Side-chain substitutions in a minibinder for a PRC-barrel protein

The target is a PRC-barrel domain-containing protein from Clostridium.

Target sequence: MLKSRDFIYMDVIDINGKNLGYIKDILINFNKREVTGFKVNPYKFISKGFNIIKEDIIYYNTKILVKKTTKESQLSFSQLRNMYVLDKNSNILGMVNDIIFCGKTFELKGISIKCGTFTGVFRERKILLIKDLILGEDNLLYFGEDDKFKLVVTPHKSLSKVVVNYEEN

Starting binder sequence: MTELELIVRLIVSASRGLVRFMRENGGEGYEELARDVEVLNAEFKAVSPRNRRAQRRVQRALKKVRQQLIALYVPFYEEMERRAR

Predicted complex (target, then binder):
């Protein structure tokens, strides 16, 4: 399973070997549960950014090889990040931290959230399945079972462990 | 912003998002939710600390909207998954 930081700043190469720029952001169709592509910034700051769609990715490892680009725009991970997440009892669970998706299919599997404290210090992480989430205009609603996906976050800044039990399809 | 104000705003936001998604994707049965979320928003704007009846109306409207939101989401998402197969 991959997260946004597995792609952010990755180089994008065309079929002629030309470096087109780097991944700045991730494009999402939340309600279809998919990562649809990436926003690319050229290294040359005068050049306009562009997007790539997943169907035009030939291969990726440390760099992304694409056959073409597009100007189409969608919801981005940057727009999703830090949205509030409510549970079904109208309690604030926290804020979106990252997305989790399949690297082969680009299926959006879930999000990680950062859970708040009274002083705004977010130390705990939880993973919520995408099937249990509703995207609002500027927030998310979670209707899944809270006890299925307990996250174990050490109070240490040096180590965070994430324990996830996936429910079988 | 008060805690109630934030919660109402977030539920209104989530409900409007689902209504839009269903409307754009051939969903049915969202019209009552669409009306009830606007009633909730209006009831909240009219609430005051001294008006216990208004406070009860907001709580009932909030509960109704939350129940509708969940009741619509699961069947519609299962239908969307069937169409994608």
């Amino acid at each position: 399973m991959l997260k946004s930081r597995d792609f952010i700043y990755m180089d994008v190469i065309d079929i002629n070997g030309k470096n087109l720029g780097y991944i700045k952001d991730i494009l999402i169709n939340f309600n279809k549960r998919e990562v649809t592509g990436f926003k690319v910034n050229p290294y040359k700051f005068i050049s306009k950014g562009f997007n790539i769609i997943k169907e035009d990715i030939i291969y990726y490892n440390t760099k992304i090889l694409v056959k073409k680009t597009t100007k189409e725009s969608q919801l981005s991970f940057s727009q999703l990040r830090n949205m509030y997440v409510l549970d079904k009892n109208s309690n604030i669970l926290g804020m979106v931290n990252d997305i989790i998706f399949c690297g082969k299919t680009f299926e959006l599997k879930g999000i990680s959230i950062k859970c708040g404290t009274f002083t705004g210090v977010f130390r705990e992480r939880k993973i919520l399945l995408i099937k249990d989430l509703i995207l609002g205009e500027d927030n998310l609603l979670y209707f899944g079972e809270d006890d299925k996906f307990k996250l174990v976050v050490t109070p240490h800044k040096s180590l965070s462990k994430v324990v996830v039990n996936y429910e079988e399809n | 912003m008060t805690e109630l104000e934030l919660i109402v705003r977030l539920i209104v936001s989530a409900s409007r998002g689902l209504v839009r998604f269903m409307r754009e994707n051939g969903g049915e049965g969202y019209e009552e939710l669409a009306r009830d979320v606007e009633v909730l928003n209006a009831e909240f704007k009219a609430v005051s600390p001294r008006n216990r009846r208004a406070q009860r109306r907001v709580q009932r409207a909030l509960k109704k909207v939350r129940q509708q939101l969940i009741a619509l989401y699961v069947p519609f998402y299962e239908e969307m998954e069937r169409r994608a197969r």

Every structure and outcome here is a computed view of the interface, not a laboratory measurement.

1. The starting design is the template, the best design so far, on which substitutions are made. I11A, S13P and R20Y alter its first helix, where Ile11 rests on target Leu86, Ser13 hydrogen-bonds to target Glu137, Asp138 and Asn139, and Arg20 forms a salt bridge with Glu137. The variant is predicted to bind more weakly than the template. No reliable bound structure emerges. Proline may disrupt the helix and the serine's bonds, but the three effects cannot be separated.

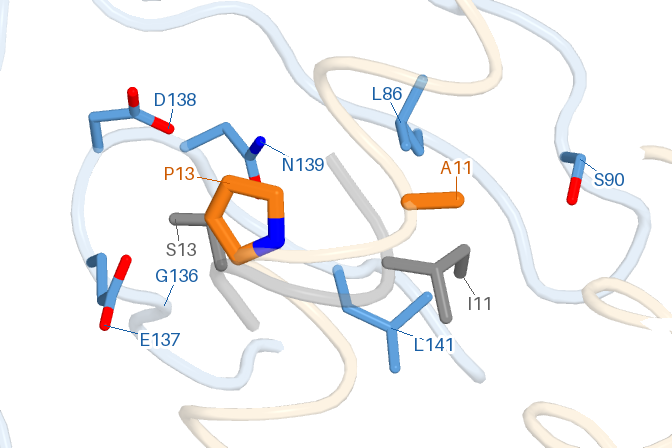
S13P and I11A, with old side chains in gray, new ones in orange, and target residues including Leu86, Glu137 and Asn139 in blue. Each close-up shows one of several predicted models, with close polar atoms joined by dashes; the text counts only contacts that most of the models share.

2. F21N replaces a first-helix ring that lies against target Asn31. Benchmarked against the template, the variant ranks lower for predicted binding. Its placement is uncertain, but a small amide probably cannot supply the ring's broad packing surface.

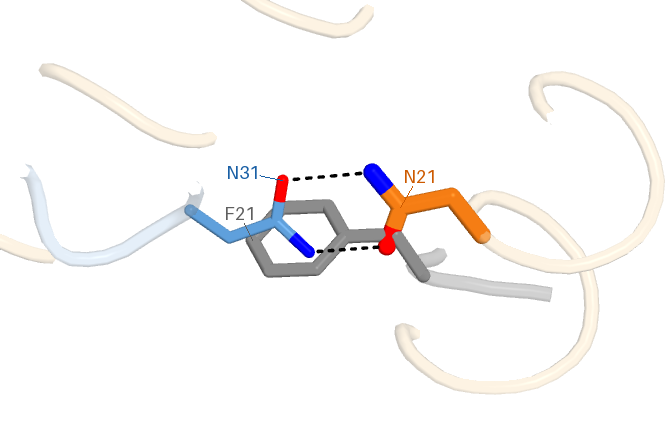
F21N beside target Asn31.

3. L10E changes a first-helix leucine that contacts target Tyr84, Leu86 and Asn139 and hydrogen-bonds to Asn139 through its backbone. The computed outcome, relative to the template, is a loss. The complex cannot be modelled with confidence; burying a charge against Tyr84 and Leu86 is a plausible cost.

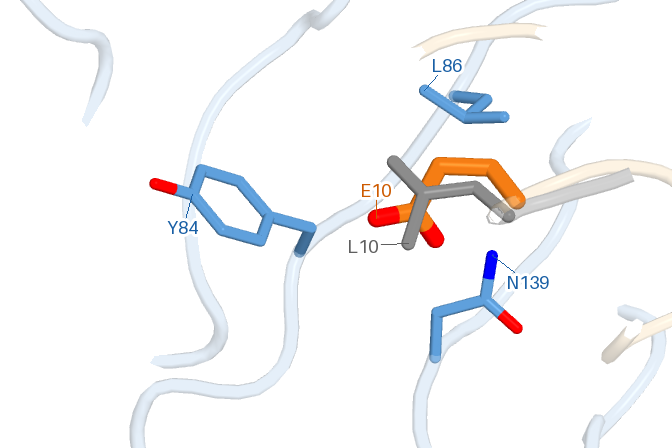
L10E laid onto the template's pose, with target Tyr84, Leu86 and Asn139.

4. A14L enlarges a first-helix alanine that only grazes target Ile134, Gly136, Asn139 and Leu141. Compared with the template, the variant shows a loss of predicted affinity. No dependable contacts are available to explain this, though leucine's shape may fit the space poorly.

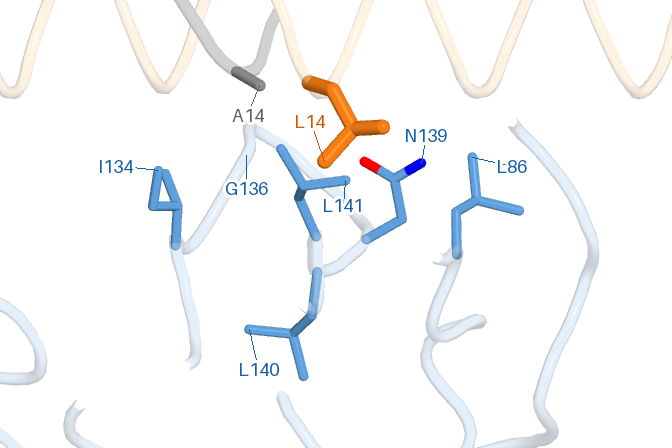
A14L among target Ile134, Gly136, Asn139 and Leu141.

5. Y77E replaces a third-helix tyrosine that leans on and hydrogen-bonds to target Arg33. With this substitution, engagement with the target is expected to be roughly preserved. Glu77 forms a salt bridge with Arg33 while binder Glu81 loses its own, so one ion pair may simply replace another. The template is unchanged.

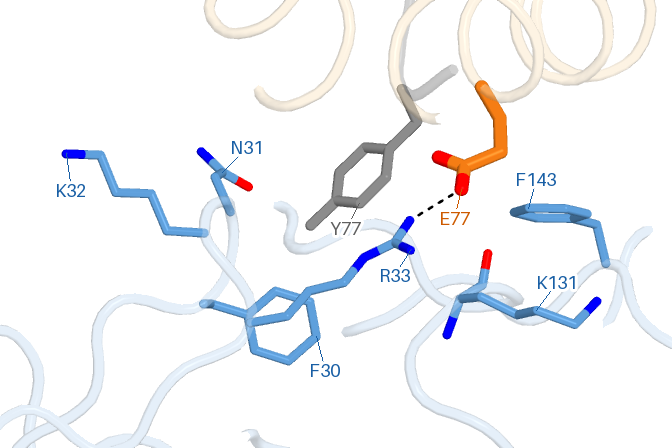
Y77E near target Asn31, Arg33 and Phe143.

6. F21Q puts glutamine in place of the ring beside target Asn31. Relative to the template, it is predicted to be detrimental to binding. No trustworthy pose results. Amides of both lengths now fall short, suggesting that the position needs nonpolar bulk.

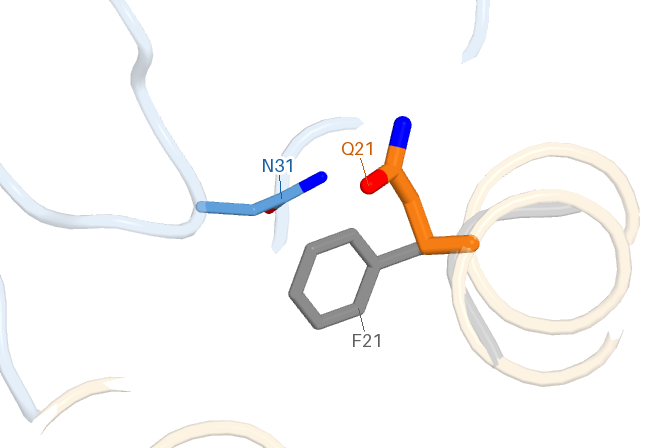
F21Q laid onto the template's pose, beside target Asn31.

7. A14L, L18R and Y73E span two helices. Ala14 and Leu18 lightly touch the target around Ile134, while Tyr73 contacts target Ile134 and Phe143 and hydrogen-bonds to the backbone of target Lys131 and Leu133. The variant is modelled as binding more weakly than the template. Its contacts are unresolved. New charges near nonpolar residues may be costly, although A14L is already unfavorable alone.

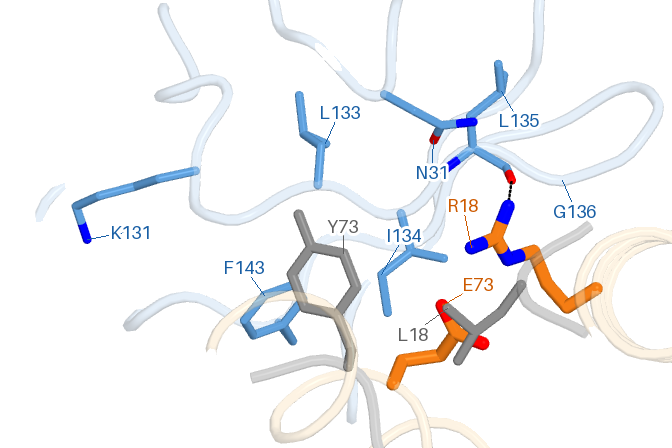
Y73E and L18R with target Lys131, Leu133, Ile134 and Phe143.

8. L10H, S13Y and Y73W alter the leucine on target Tyr84 and Leu86, the serine bonded to the target's Glu137 loop, and the tyrosine on target Ile134 and Phe143. Against the template, this variant ranks lower for computed binding. It cannot be placed reliably. The bulkier rings may crowd the interface, but no single substitution can be blamed.

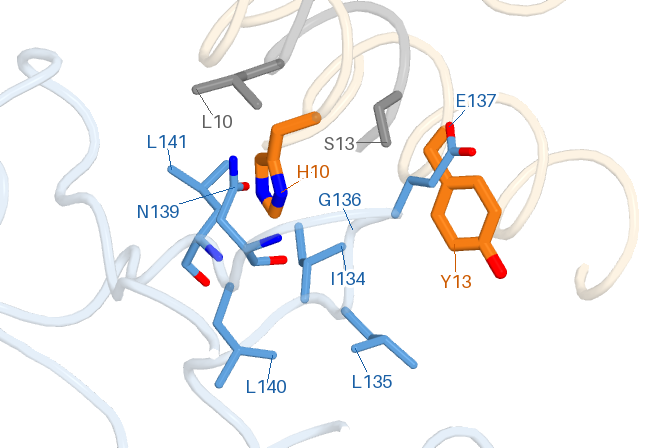
L10H and S13Y with target Ile134, Glu137, Asn139 and Leu141.

9. L10M exchanges the leucine on target Tyr84, Leu86 and Asn139 for methionine. The predicted outcome is about even with the template, which is retained. Met10 keeps those contacts and reaches target Val85, while binder Ser13 loses a hydrogen bond to target Asp138. A flexible nonpolar chain of similar size apparently does the same job.

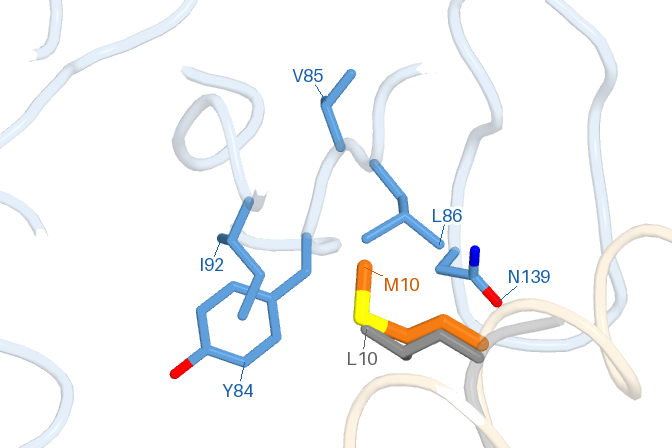
L10M against target Tyr84, Val85, Leu86 and Asn139.

10. A14I replaces the alanine that skims target Ile134, Gly136, Asn139 and Leu141. Compared with the template, the variant shows a gain in predicted affinity, and it becomes the new template. Ile14 nestles against target Asn139, Leu140 and Leu141. Leucine has the same size but the opposite effect, so shape probably decides: isoleucine branches closer to the backbone and may fill the gap without crowding it.

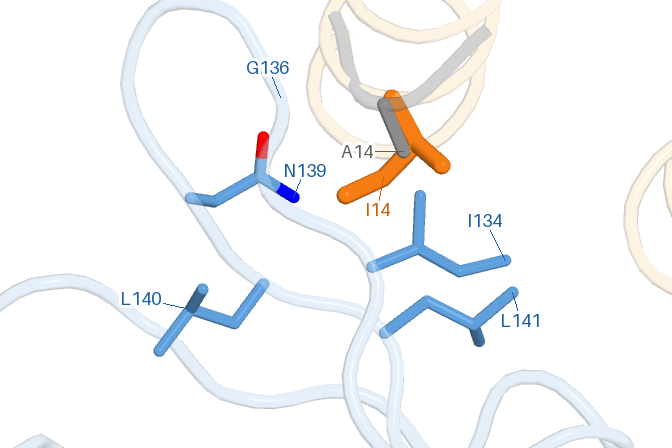
A14I against target Asn139, Leu140 and Leu141.

11. R66F replaces a third-helix arginine that hydrogen-bonds to target Ser90 and the backbone of target Lys88. With it, engagement is expected to be enhanced, and the variant becomes the template. Phe66 and Ile14 now meet target Leu86, and binder Glu3 and Leu6 reach target Phe118. Added nonpolar packing may outweigh the loss of the arginine's bonds, the binder's Arg20 salt bridge, and contacts from its Ile7 and Ile11.

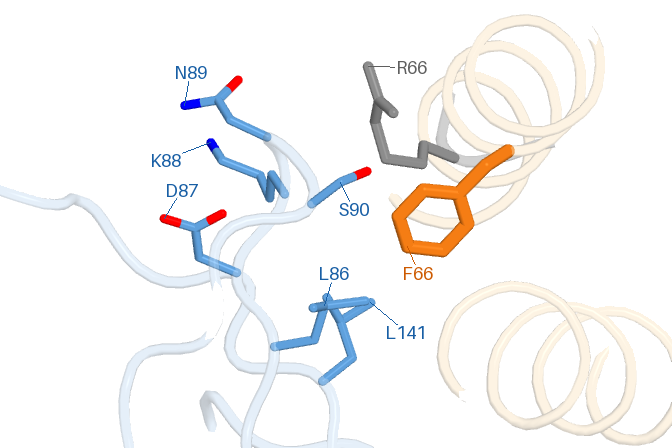
R66F near target Leu86, Lys88 and Ser90.

12. Y77R changes the tyrosine hydrogen-bonded to target Arg33. Relative to the template, it is predicted to benefit binding, and it is carried forward. Arg77 sits close to the like-charged Arg33, which would ordinarily be unfavorable. Binder Tyr73 gains contact with target Phe143, but the contacts do not clearly explain the result.

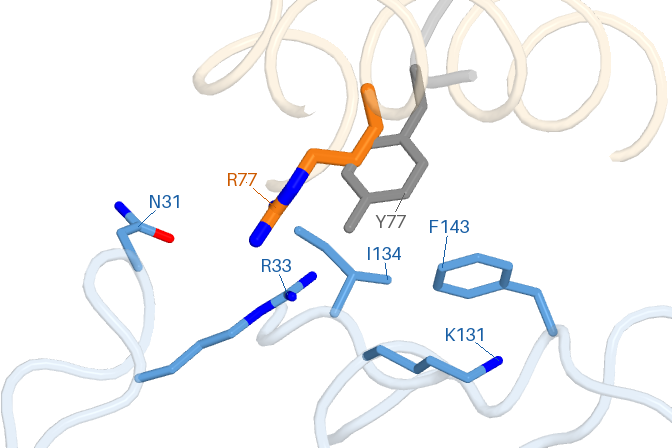
Y77R near target Asn31, Arg33 and Phe143.

13. I11N, K63S and F66R come together. Ile11 only brushes target Leu86 and Ser90, third-helix Lys63 rests on Ser90, and Phe66 contacts target Leu86 and Leu141. The variant is predicted to bind more tightly than the template and replaces it. All three new residues hydrogen-bond to Ser90, and Arg66 also bonds to the target's Lys88 backbone and touches Leu141. Elsewhere, binder Phe21 and Arg77 gain contacts with target Asn31. A polar network plausibly suits the Ser90 loop, though no substitution can be credited alone.

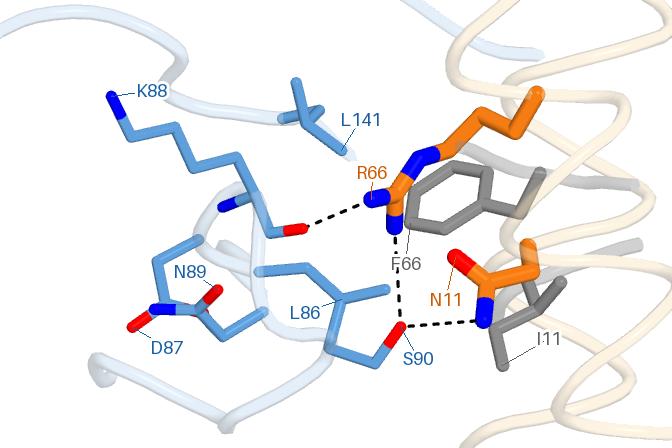
F66R and I11N around target Leu86, Lys88 and Ser90.

14. R66E reverses the charge of the residue contacting target Lys88, Ser90 and Leu141. The variant ranks about equally with the template for predicted binding and is not adopted. Glu66 makes only glancing contact and binder Ser63 loses its bond to Ser90, while binder Ile70 moves from target Ile134 to Leu141. The arginine's bonds therefore seem dispensable in this setting.

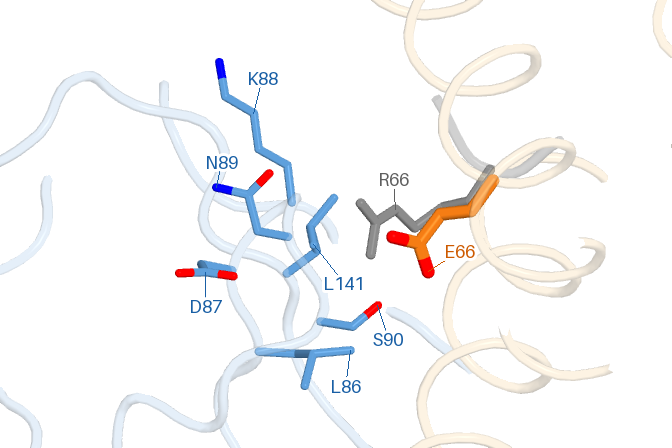
R66E near target Lys88, Ser90 and Leu141.

15. I14F replaces the isoleucine seated on target Asn139, Leu140 and Leu141. The computed outcome against the template is a loss. The binder shifts: Phe14 lies against target Leu86, Asp87, Lys88, Ser90, Leu141 and Phe143, while binder Glu3 and Leu6 leave target Phe118, and Leu6 also leaves target Tyr84. The ring seems too large for the original site, gaining its contacts at the expense of others.

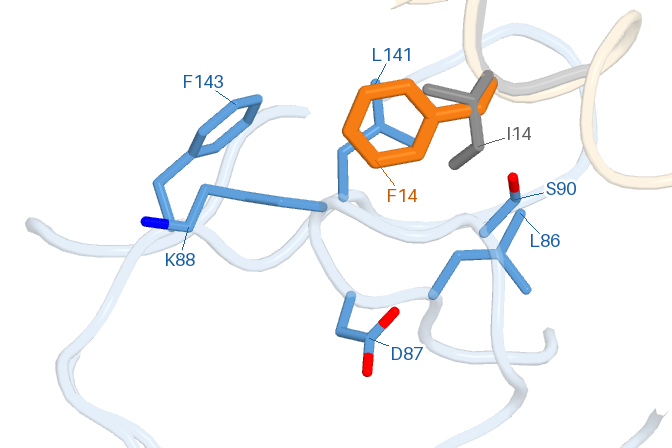
I14F with the template laid onto the new pose, near target Leu86, Lys88, Leu141 and Phe143.

16. L10N replaces the leucine on target Tyr84, Leu86 and Asn139 with asparagine. Compared with the template, the variant shows a loss of predicted affinity. Asn10 touches Leu86 and hydrogen-bonds to Asn139 but gives up Tyr84, and binder Glu3 and Leu6 again leave target Phe118. As with glutamate, a polar group appears unable to replace nonpolar packing here.

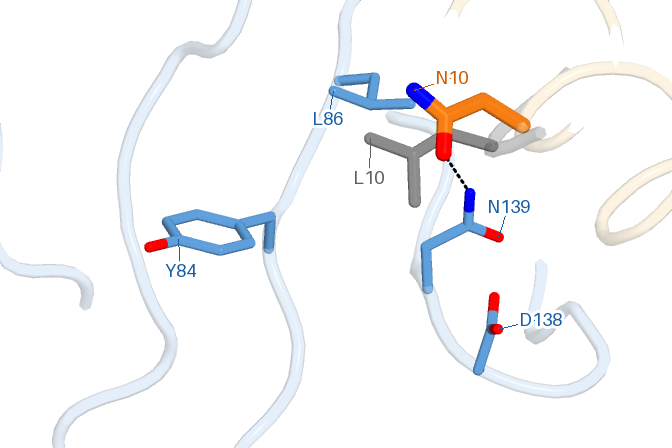
L10N beside target Tyr84, Leu86 and Asn139.

The best design overall is variant 13, which ranks far above the start for predicted binding and has a confidently modelled interface. It carries I11N, A14I, K63S and Y77R, with position 66 restored to arginine.

Final binder sequence: MTELELIVRLNVSISRGLVRFMRENGGEGYEELARDVEVLNAEFKAVSPRNRRAQRRVQRALSKVRQQLIALYVPFREEMERRAR

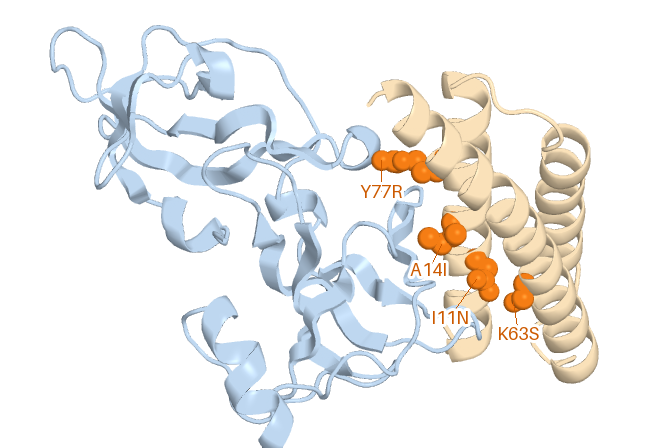
The final complex, with the target in pale blue, the binder in pale orange, and side chains that differ from the start as orange spheres.

The predictions favor a first helix with closely fitted nonpolar side chains: leucine or methionine at position 10 against target Tyr84 and Leu86, isoleucine at 14 against target Asn139 to Leu141, and phenylalanine at 21 beside target Asn31. Polar residues meet the target's loops, with Ser13 at the Glu137 loop and Asn11, Ser63 and Arg66 around Ser90, although positions 11, 13 and 63 are tested only in combinations. On the third helix, Ile70, Tyr73 and Val74 cover target Ile134 and Phe143, position 66 accepts varied chemistry, and arginine is favored at 77 despite the nearby target Arg33. The predictions disfavor polar residues at 10, amides at 21, and leucine or phenylalanine at 14. Less certainly, they argue against proline or a large ring at 13 and charges at 18 and 73.